# Nanobody substitutions against a Tox-MPTase4 domain-containing protein

Target, a Tox-MPTase4 domain-containing protein from Hymenobacter edaphi (possibly one domain of it): MRYHSRKWINVPKSRTGYLGSKKLERRQQKSWANRLLSSYGVELVIVTPGFMIWGMDLHQFMVDNLKRAAFNSGSRTVYVLKGFTYFEIAHEVYHARHWHQIGEEHYSSLTDLEKETYVYDALMEKAHKLTAAEIADATSYINRVRKLHGHPPLP

Starting binder, a nanobody (VHH) of 121 residues: QVQLQESGGGLVQAGGSLRLSCAASGRTGSIDLMGWFRQAPGKEREFVAAIFPPGDLTNYADSVKGRFTISRDNAKNTVYLQMNSLKPEDTAVYYCAAYVKVKPGVRKDYWGQGTQVTVSS

Co-folded model of the target and the binder:
């Protein structure tokens, strides 16, 4: 891994997510899936190792591309890697909320920066639900998107 | 629900280039993944390249990596395969494919009719 990744704090147990918070339990996963469906008409697809599409393991593909989750507004689908935490699912739920509030035509006209800024702001409104590592990751991510769009990092 | 139409195939000399296009029509918002497969005479259809919207994440078969590039024009619902440094081994019928959400929990593959690519030595 050429990108700096924290040597850490030990110990991923099978119950701990990538950035140190607890993986959601099955009941919580179902609660989030139900909320996405009932509030926004959006399907949750949990991507497990061995989830094959066209001979490609979609889980490995997403991992290799540093993608833990994605929202497709056209197909009304959130894809999320198995073992997700509040951080990953809330991020995509905020994309779905944004899309639902403004509609497909307006949503699809927005830049990635505009979409990710909405989600960043929503996550930070509930920052008490995030670990310090998750806040740092969200900040790093939005600053990377800002740089790609010619903007300085957030103050 | 989704129709795929390939174009851009033809005869080209080894070392040459071709650009394939695949226009999607119908319920194109339901497409989760688009890509290209190929089938040479007497062989099984094989994966070539895929693009995963959103984010335009791409994946390639090892045999074409570095020579072929998949890309997408979302405004036109069109996917492209730029094929450079073509070899006789690339000779095949090339098929556009889409992985489409038909309804919650149900996805299906849709295929184009194919376009012939022939690379002469």
């Amino acid at each position: 891994m050429r990108y700096h990744s924290r040597k850490w704090i030990n110990v991923p147990k099978s119950r701990t997510g990538y950035l140190g918070s607890k993986k959601l339990e099955r009941r919580q996963q179902k609660s989030w899936a139900n909320r996405l469906l009932s509030s926004y008409g959006v399907e949750l697809v949990i991507v497990t190792p061995g989830f094959m599409i066209w001979g490609m393991d979609l889980h490995q593909f997403m991992v290799d591309n540093l993608k833990r989750a994605a929202f497709n507004s056209g197909s009304r689908t959130v894809y999320v890697l198995k073992g997700f935490t509040y951080f990953e699912i809330a991020h995509e739920v905020y994309h779905a909320r944004h899309w639902h509030q403004i509609g497909e035509e307006h949503y699809s006209s927005l830049t990635d920066l505009e979409k990710e800024t909405y989600v960043y702001d929503a996550l930070m409104e509930k920052a008490h639900k995030l670990t310090a590592a998750e806040i740092a990751d969200a900040t790093s991510y939005i600053n990377r998107v800002r740089k790609l769009h010619g903007h300085p990092p957030l103050p | 629900q989704v129709q795929l139409q390939e174009s851009g195939g033809g005869l080209v000399q080894a070392g040459g280039s071709l650009r394939l296009s695949c226009a999607a029509s119908g319920r194109t918002g339901s497409i989760d993944l688009m890509g290209w497969f190929r089938q040479a005479p007497g062989k099984e259809r094989e994966f070539v390249a895929a693009i995963f919207p959103p984010g335009d994440l791409t994946n390639y078969a090892d045999s074409v990596k570095g020579r072929f590039t998949i890309s997408r024009d979302n405004a036109k619902n069109t996917v492209y395969l730029q094929m450079n440094s073509l070899k006789p081994e690339d000779t095949a019928v090339y098929y556009c494919a889409a992985y489409v959400k038909v309804k919650p929990g149900v996805r299906k593959d849709y295929w184009g009719q194919g376009t012939q690519v022939t690379v002469s030595s």

At the starting site, binder framework and CDR residues surround target loop residue W54. CDR1 reaches target N72, S75 and Y79, CDR2 lies against target helix residues F61 and N65, and CDR3 meets target strand residues E43 and T77.

All structures and binding effects here come from computational prediction, not from experiment. Numbering is sequential along each chain, and residues belong to the binder unless marked as the target's. Each design is built on and compared with the baseline, the best design so far.

Design 1. D32→E in CDR1, P54→R and L57→Y in CDR2, and Y99→T in CDR3 come together. D32 hydrogen-bonds to target S75 and Y79, P54 touches target F71 and N72, L57 rests on target F61, N65 and K67, and Y99 covers target I53 and W54. Predicted affinity falls sharply, and the starting design remains the baseline. The pose shifts: R54 forms a salt bridge with target E104, but Y57 leaves the helix for target A70, and T99 hydrogen-bonds to target W54 instead of packing against it. Lost packing may outweigh the new polar contacts.

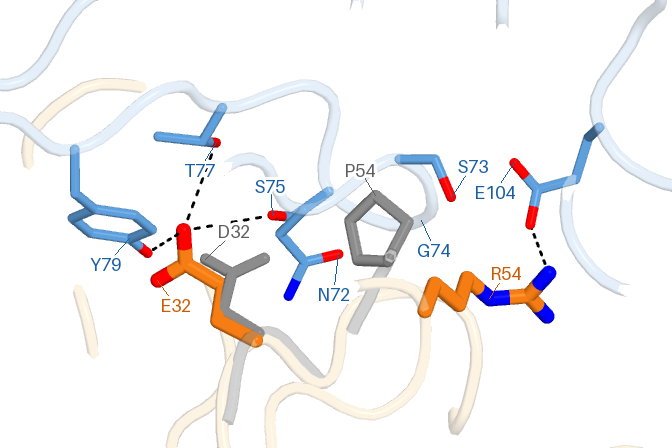
P54→R and D32→E near target N72, S75, Y79 and E104, with the old binder overlaid on the new pose, old side chains gray, new ones orange and target residues blue. Dashes in these pictures mark polar contacts in a single prediction; the text goes by what most predictions agree on, which may be fewer bonds.

Design 2. K101→R alters a CDR3 lysine that forms a salt bridge with target E43 and hydrogen-bonds to the backbone of target S75 and R76. The substitution is predicted to be tolerated, with no clear gain, so the baseline stands. Arginine keeps the salt bridge and gives up the backbone bonds, which suggests that the positive charge is the more important feature.

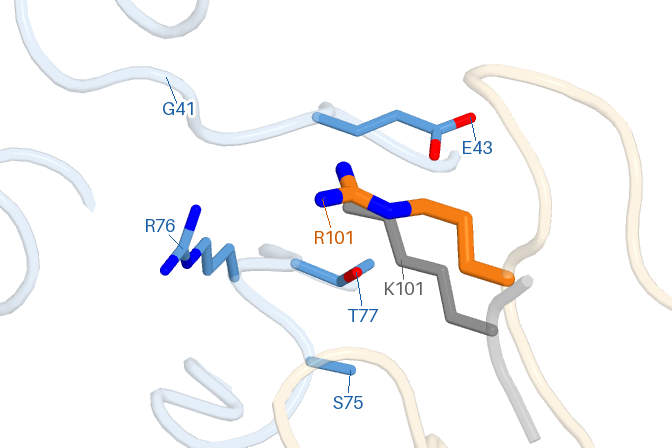
K101→R beside target E43, S75, R76 and T77.

Design 3. G29→L adds a side chain in CDR1, where glycine makes only a backbone-to-backbone hydrogen bond with target S75. The result is a better predicted binder and becomes the baseline. L29 retains that bond and also lies against target G74 and E104, so the gain probably comes from covering surface that glycine cannot reach.

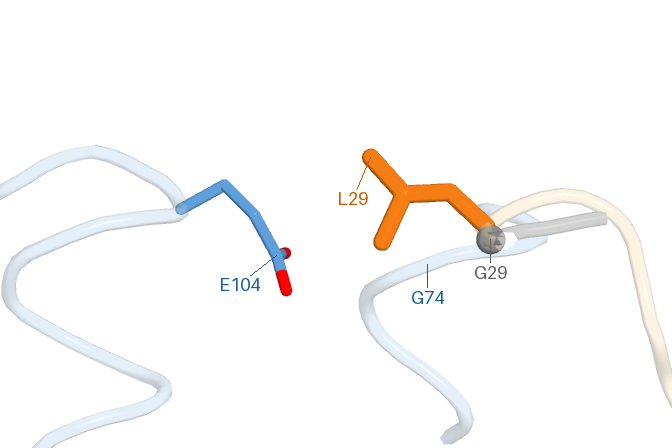
G29→L with target G74 and E104.

Design 4. P53→D and P54→V replace both CDR2 prolines, alongside Y99→H. P53 has no consistent contact, P54 touches target A70, F71 and N72, and Y99 lies on target I53 and W54. Predicted affinity rises, and all three are carried forward. D53 hydrogen-bonds to target N72, while V54 and H99 keep most of the earlier packing. F52 gains target M56 and L58, though L29 loses target E104. The new bond and a reseated CDR2 may both help, but their contributions cannot be separated.

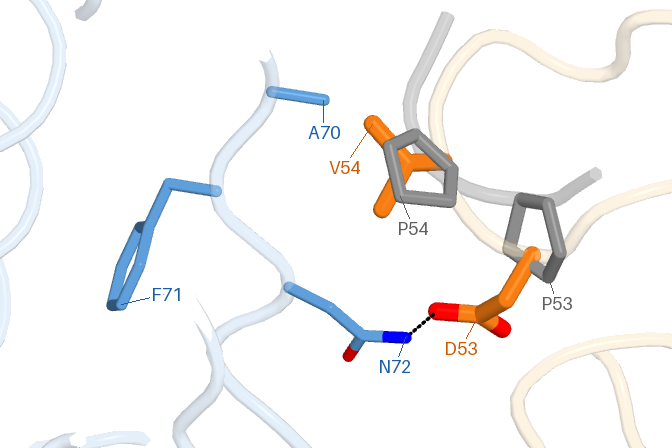
P54→V and P53→D next to target A70, F71 and N72.

Design 5. D109→E lengthens a CDR3 side chain that touches and hydrogen-bonds to target W54. This is predicted to be highly damaging and is dropped. E109 makes the same contacts, but framework F47 loses target W54 and D32 loses its bond to target N72. The extra methylene may disturb the fit around the tryptophan, although the contacts do not fully explain so large an effect.

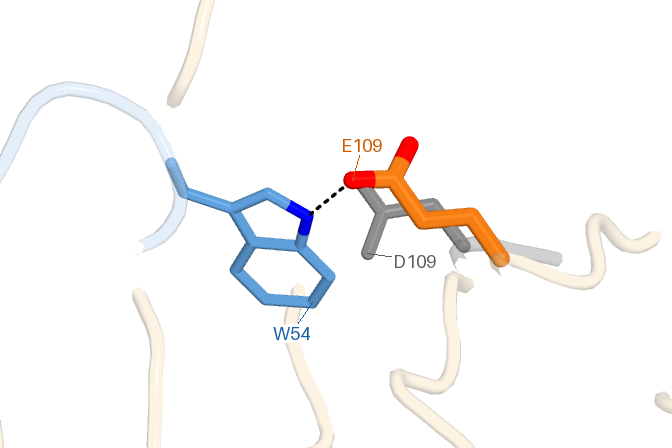
D109→E at target W54.

Design 6. L29→D accompanies P104→A, G105→T and D109→A in CDR3. L29 touches target G74, P104 lies against target E43, the G105 backbone bonds to that same glutamate, and D109 bonds to target W54. The design is a much poorer predicted binder and is set aside. D29 keeps only the backbone bond to target S75, and the three new CDR3 residues hardly reach their former partners. Several losses plausibly add up.

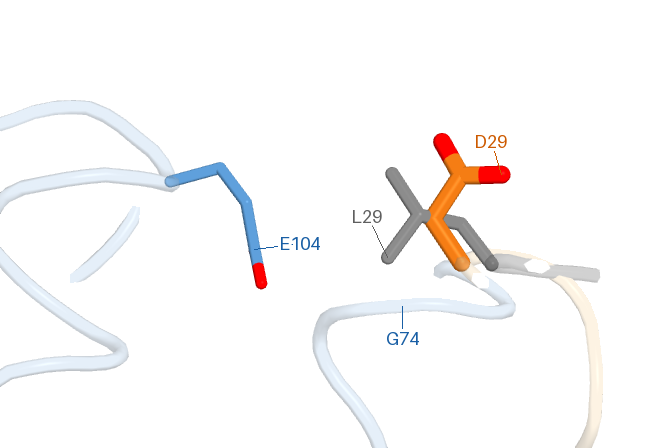
L29→D with target G74 and E104.

Design 7. L29→D is combined with V54→F and R107→Y. L29 rests on target G74, V54 on target A70 and N72, and CDR3 residue R107 forms a salt bridge with target E43 and a hydrogen bond with target Y79. Predicted affinity falls steeply, leaving the baseline unchanged. D29 loses the packing, F54 trades target N72 for Y79, and Y107 only grazes the target strands. The missing salt bridge and the added bulk at 54 are both possible causes.

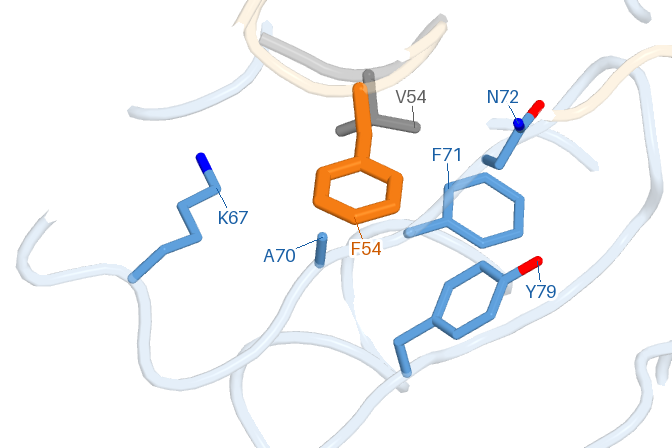
V54→F among target K67, A70, F71, N72 and Y79.

Design 8. L33→A in CDR1 joins A97→R, H99→F and K101→R in CDR3. The first three positions all touch target W54, and H99 also touches target I53. K101 pairs with target E43 and bonds to target S75, R76 and T77. The combination is predicted to be advantageous and becomes the baseline. The pose shifts, with A33, R97 and F99 all against target W54. R101 keeps the salt bridge and lies along target V45 and T77, D53 gains a bond to target S75, and L29 loses its contacts. Since K101→R alone was neutral earlier, repacking around the tryptophan may contribute, but no single substitution can be credited.

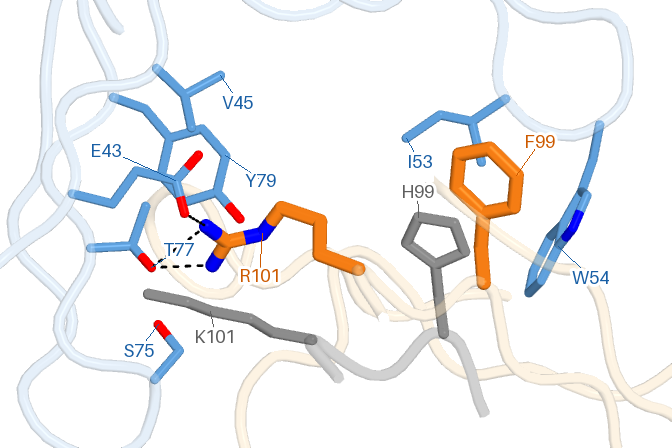
K101→R and H99→F with target E43, V45, I53, W54 and T77.

Design 9. T58→M changes a CDR2 residue that only brushes target F61. Predicted affinity is essentially unchanged, and the baseline keeps threonine. Methionine makes no more contact, so this position probably contributes little to the interface.

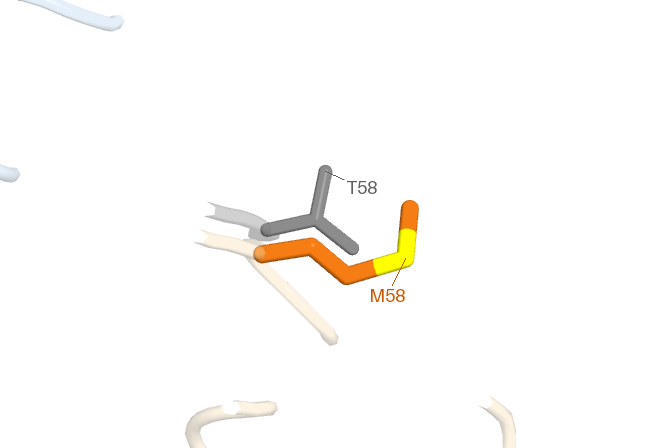
T58→M, with no target residue near enough to be drawn.

Design 10. R101→I replaces the arginine that pairs with target E43, hydrogen-bonds to target T77 and rests on target V45. The outcome is a poorer predicted binder, and R101 stays. Isoleucine scarcely reaches target E43. Short, branched and uncharged, it apparently supplies neither the reach nor the polar end that this patch favors.

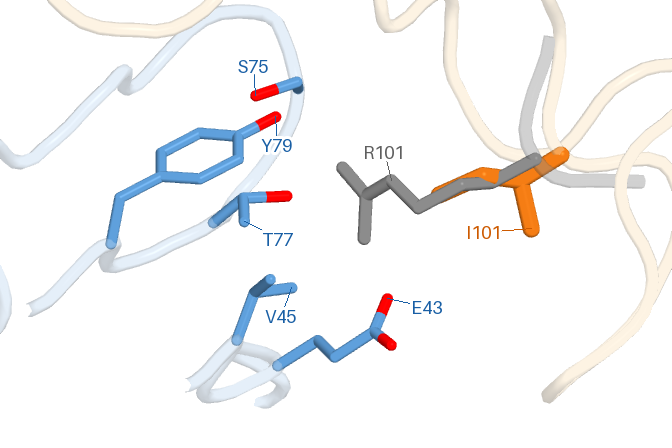
R101→I facing target E43, V45 and T77.

Design 11. V54→Y enlarges a residue that, in the current pose, sits against target M62 and Y79. Predicted affinity falls by a wide margin, so valine is retained. Y54 touches target I53, L58, N72 and Y79 but leaves target M62, and R101 loses its packing on target T77. The ring may be too large to fit without displacing its neighbors, which would also fit the result with phenylalanine in design 7.

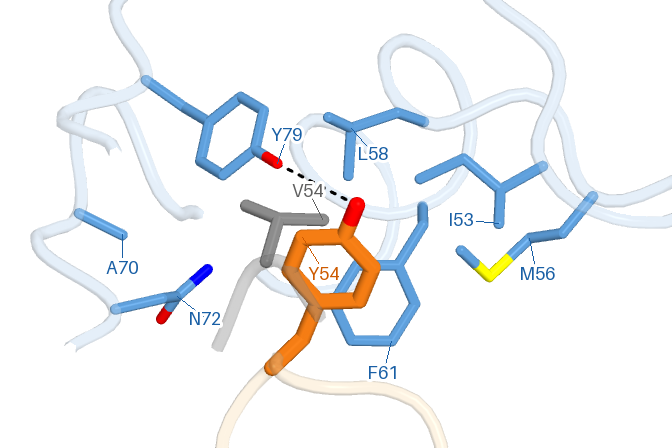
V54→Y among target I53, L58, N72 and Y79.

Design 12. R101→F puts an aromatic ring in place of the arginine that spans target E43, V45 and T77. The substitution is predicted to be severely damaging and is not kept. F101 touches only target E43, with no salt bridge or hydrogen bond. A nonpolar ring is probably a poor partner for that carboxylate, whereas lysine and arginine can both balance its charge.

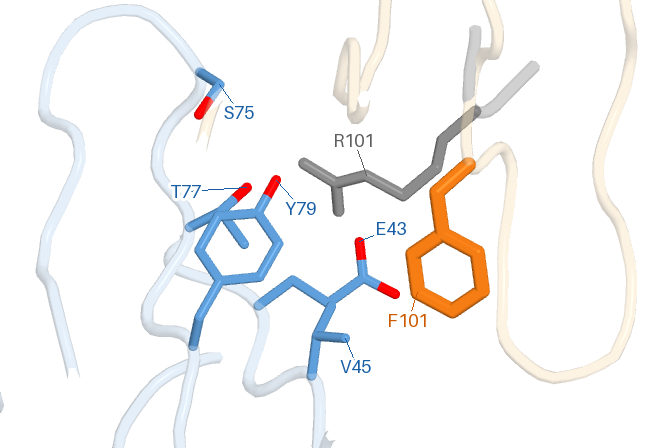
R101→F facing target E43, V45 and T77.

Design 13. D53→E, G55→T and L57→V in CDR2 come with R97→M. D53 hydrogen-bonds to target N72, S75 and Y79, G55 grazes target K67 and A70, L57 spans target F61, N65 and K67, and R97 lies on target W54. This is a far poorer predicted binder, and the baseline holds. E53 loses the bond to target Y79 and the backbone bond to target N72, while V57 reaches only target F61. T55 touches target K67, and M97 stays on the tryptophan. Altered side-chain lengths at 53 and 57 may be responsible, though neither is tested alone.

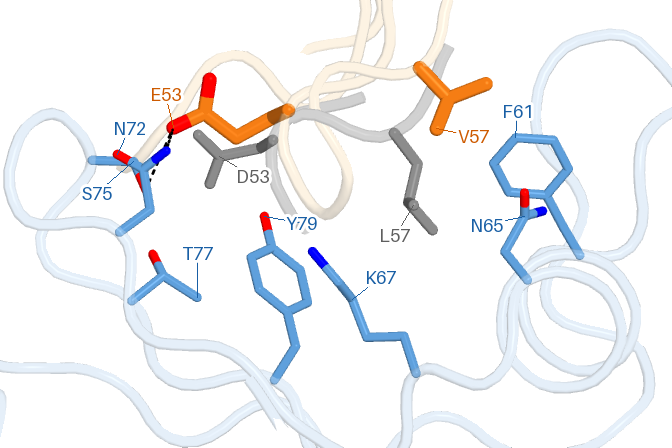
D53→E and L57→V with target F61, N65, K67, N72, S75 and Y79.

Design 14. P104→S changes a CDR3 proline that now has only marginal contact with target E43. It is predicted to be tolerated without benefit, so proline remains. Serine is just as peripheral, and a new hydrogen bond from R101 to target Y79 makes no evident difference.

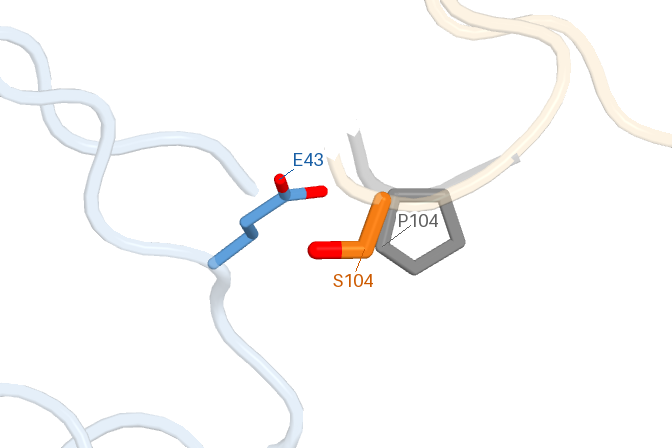
P104→S near target E43.

Design 15. G35→I introduces a branched side chain at a CDR1 position that is just within reach of target W54. Predicted affinity falls heavily, and glycine is kept. I35 itself makes little contact. Target W54 leaves F37 and A50 and meets D32 and F52 instead, while D32 loses its bond to target Y79. Glycine probably leaves the space that lets the tryptophan settle against the framework.

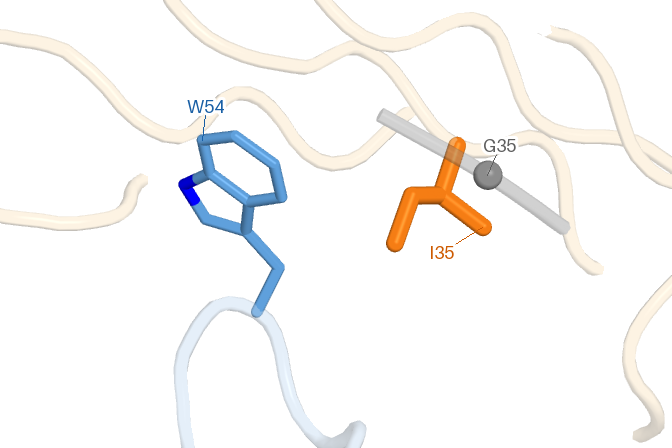
G35→I beside target W54.

Design 16. F52→M and L57→M in CDR2 are combined with R101→I and R107→M. F52 touches target I53, M56 and F61, L57 touches target F61, N65 and K67, R101 pairs with target E43, and R107 now lies on target F51. The set is predicted to be strongly damaging and is discarded. M52 loses target I53, M57 adds target M62, and I101 and M107 both rest on target F51. Losing the salt bridge is a likely contributor, given design 10, but the other substitutions may add to the cost.

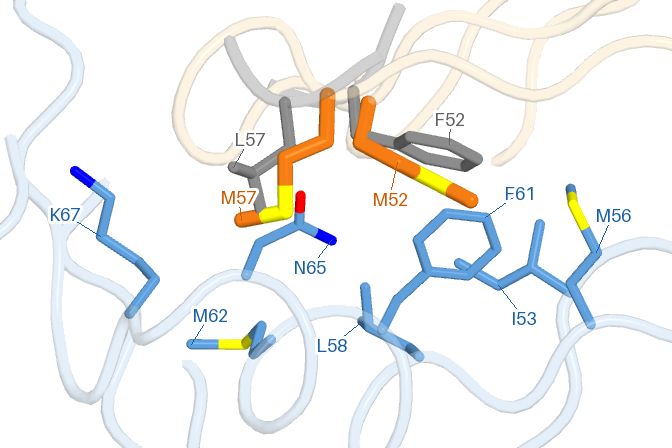
L57→M and F52→M against target I53, M56, F61, M62, N65 and K67.

Design 8 is the best overall, a far better predicted binder than the start, with a confidently modelled interface. It carries G29→L, L33→A, P53→D, P54→V, A97→R, Y99→F and K101→R.

Final binder: QVQLQESGGGLVQAGGSLRLSCAASGRTLSIDAMGWFRQAPGKEREFVAAIFDVGDLTNYADSVKGRFTISRDNAKNTVYLQMNSLKPEDTAVYYCRAFVRVKPGVRKDYWGQGTQVTVSS

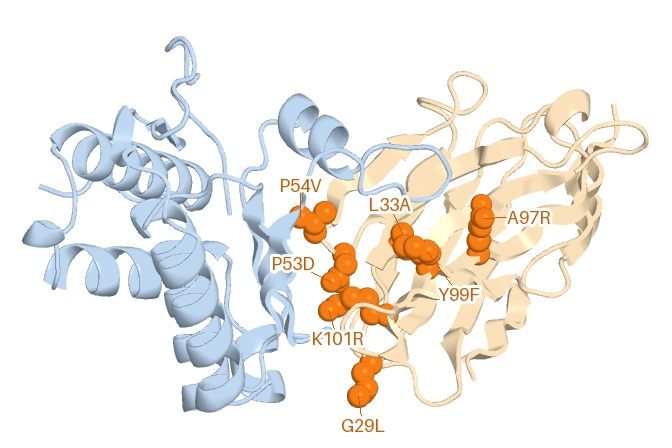
The whole final complex, with the target pale blue, the binder pale orange and side chains that differ from the start as orange spheres.

The predictions favor a close-fitting pocket for target W54, lined by A33, F37, A50, R97 and F99, with glycine leaving room at 35 and aspartate supplying a hydrogen bond at 109. In CDR2, the favored design has hydrophobic F52 and L57 against target F61, compact V54 against target M62 and Y79, and D53 bonding to target N72, S75 and Y79. Several of these residues change only in combination, so their individual value is uncertain. Position 101 favors a long, positively charged side chain for target E43. Leucine at 29 helps in the earlier pose but has no steady contact in the final one, and positions 58 and 104 accept the substitutions tried.

The predictions argue against bulk at 35, aromatic rings at 54, a longer acid at 109 and nonpolar residues at 101. This target appears to reward side chains of the right size and charge more than extra contact area.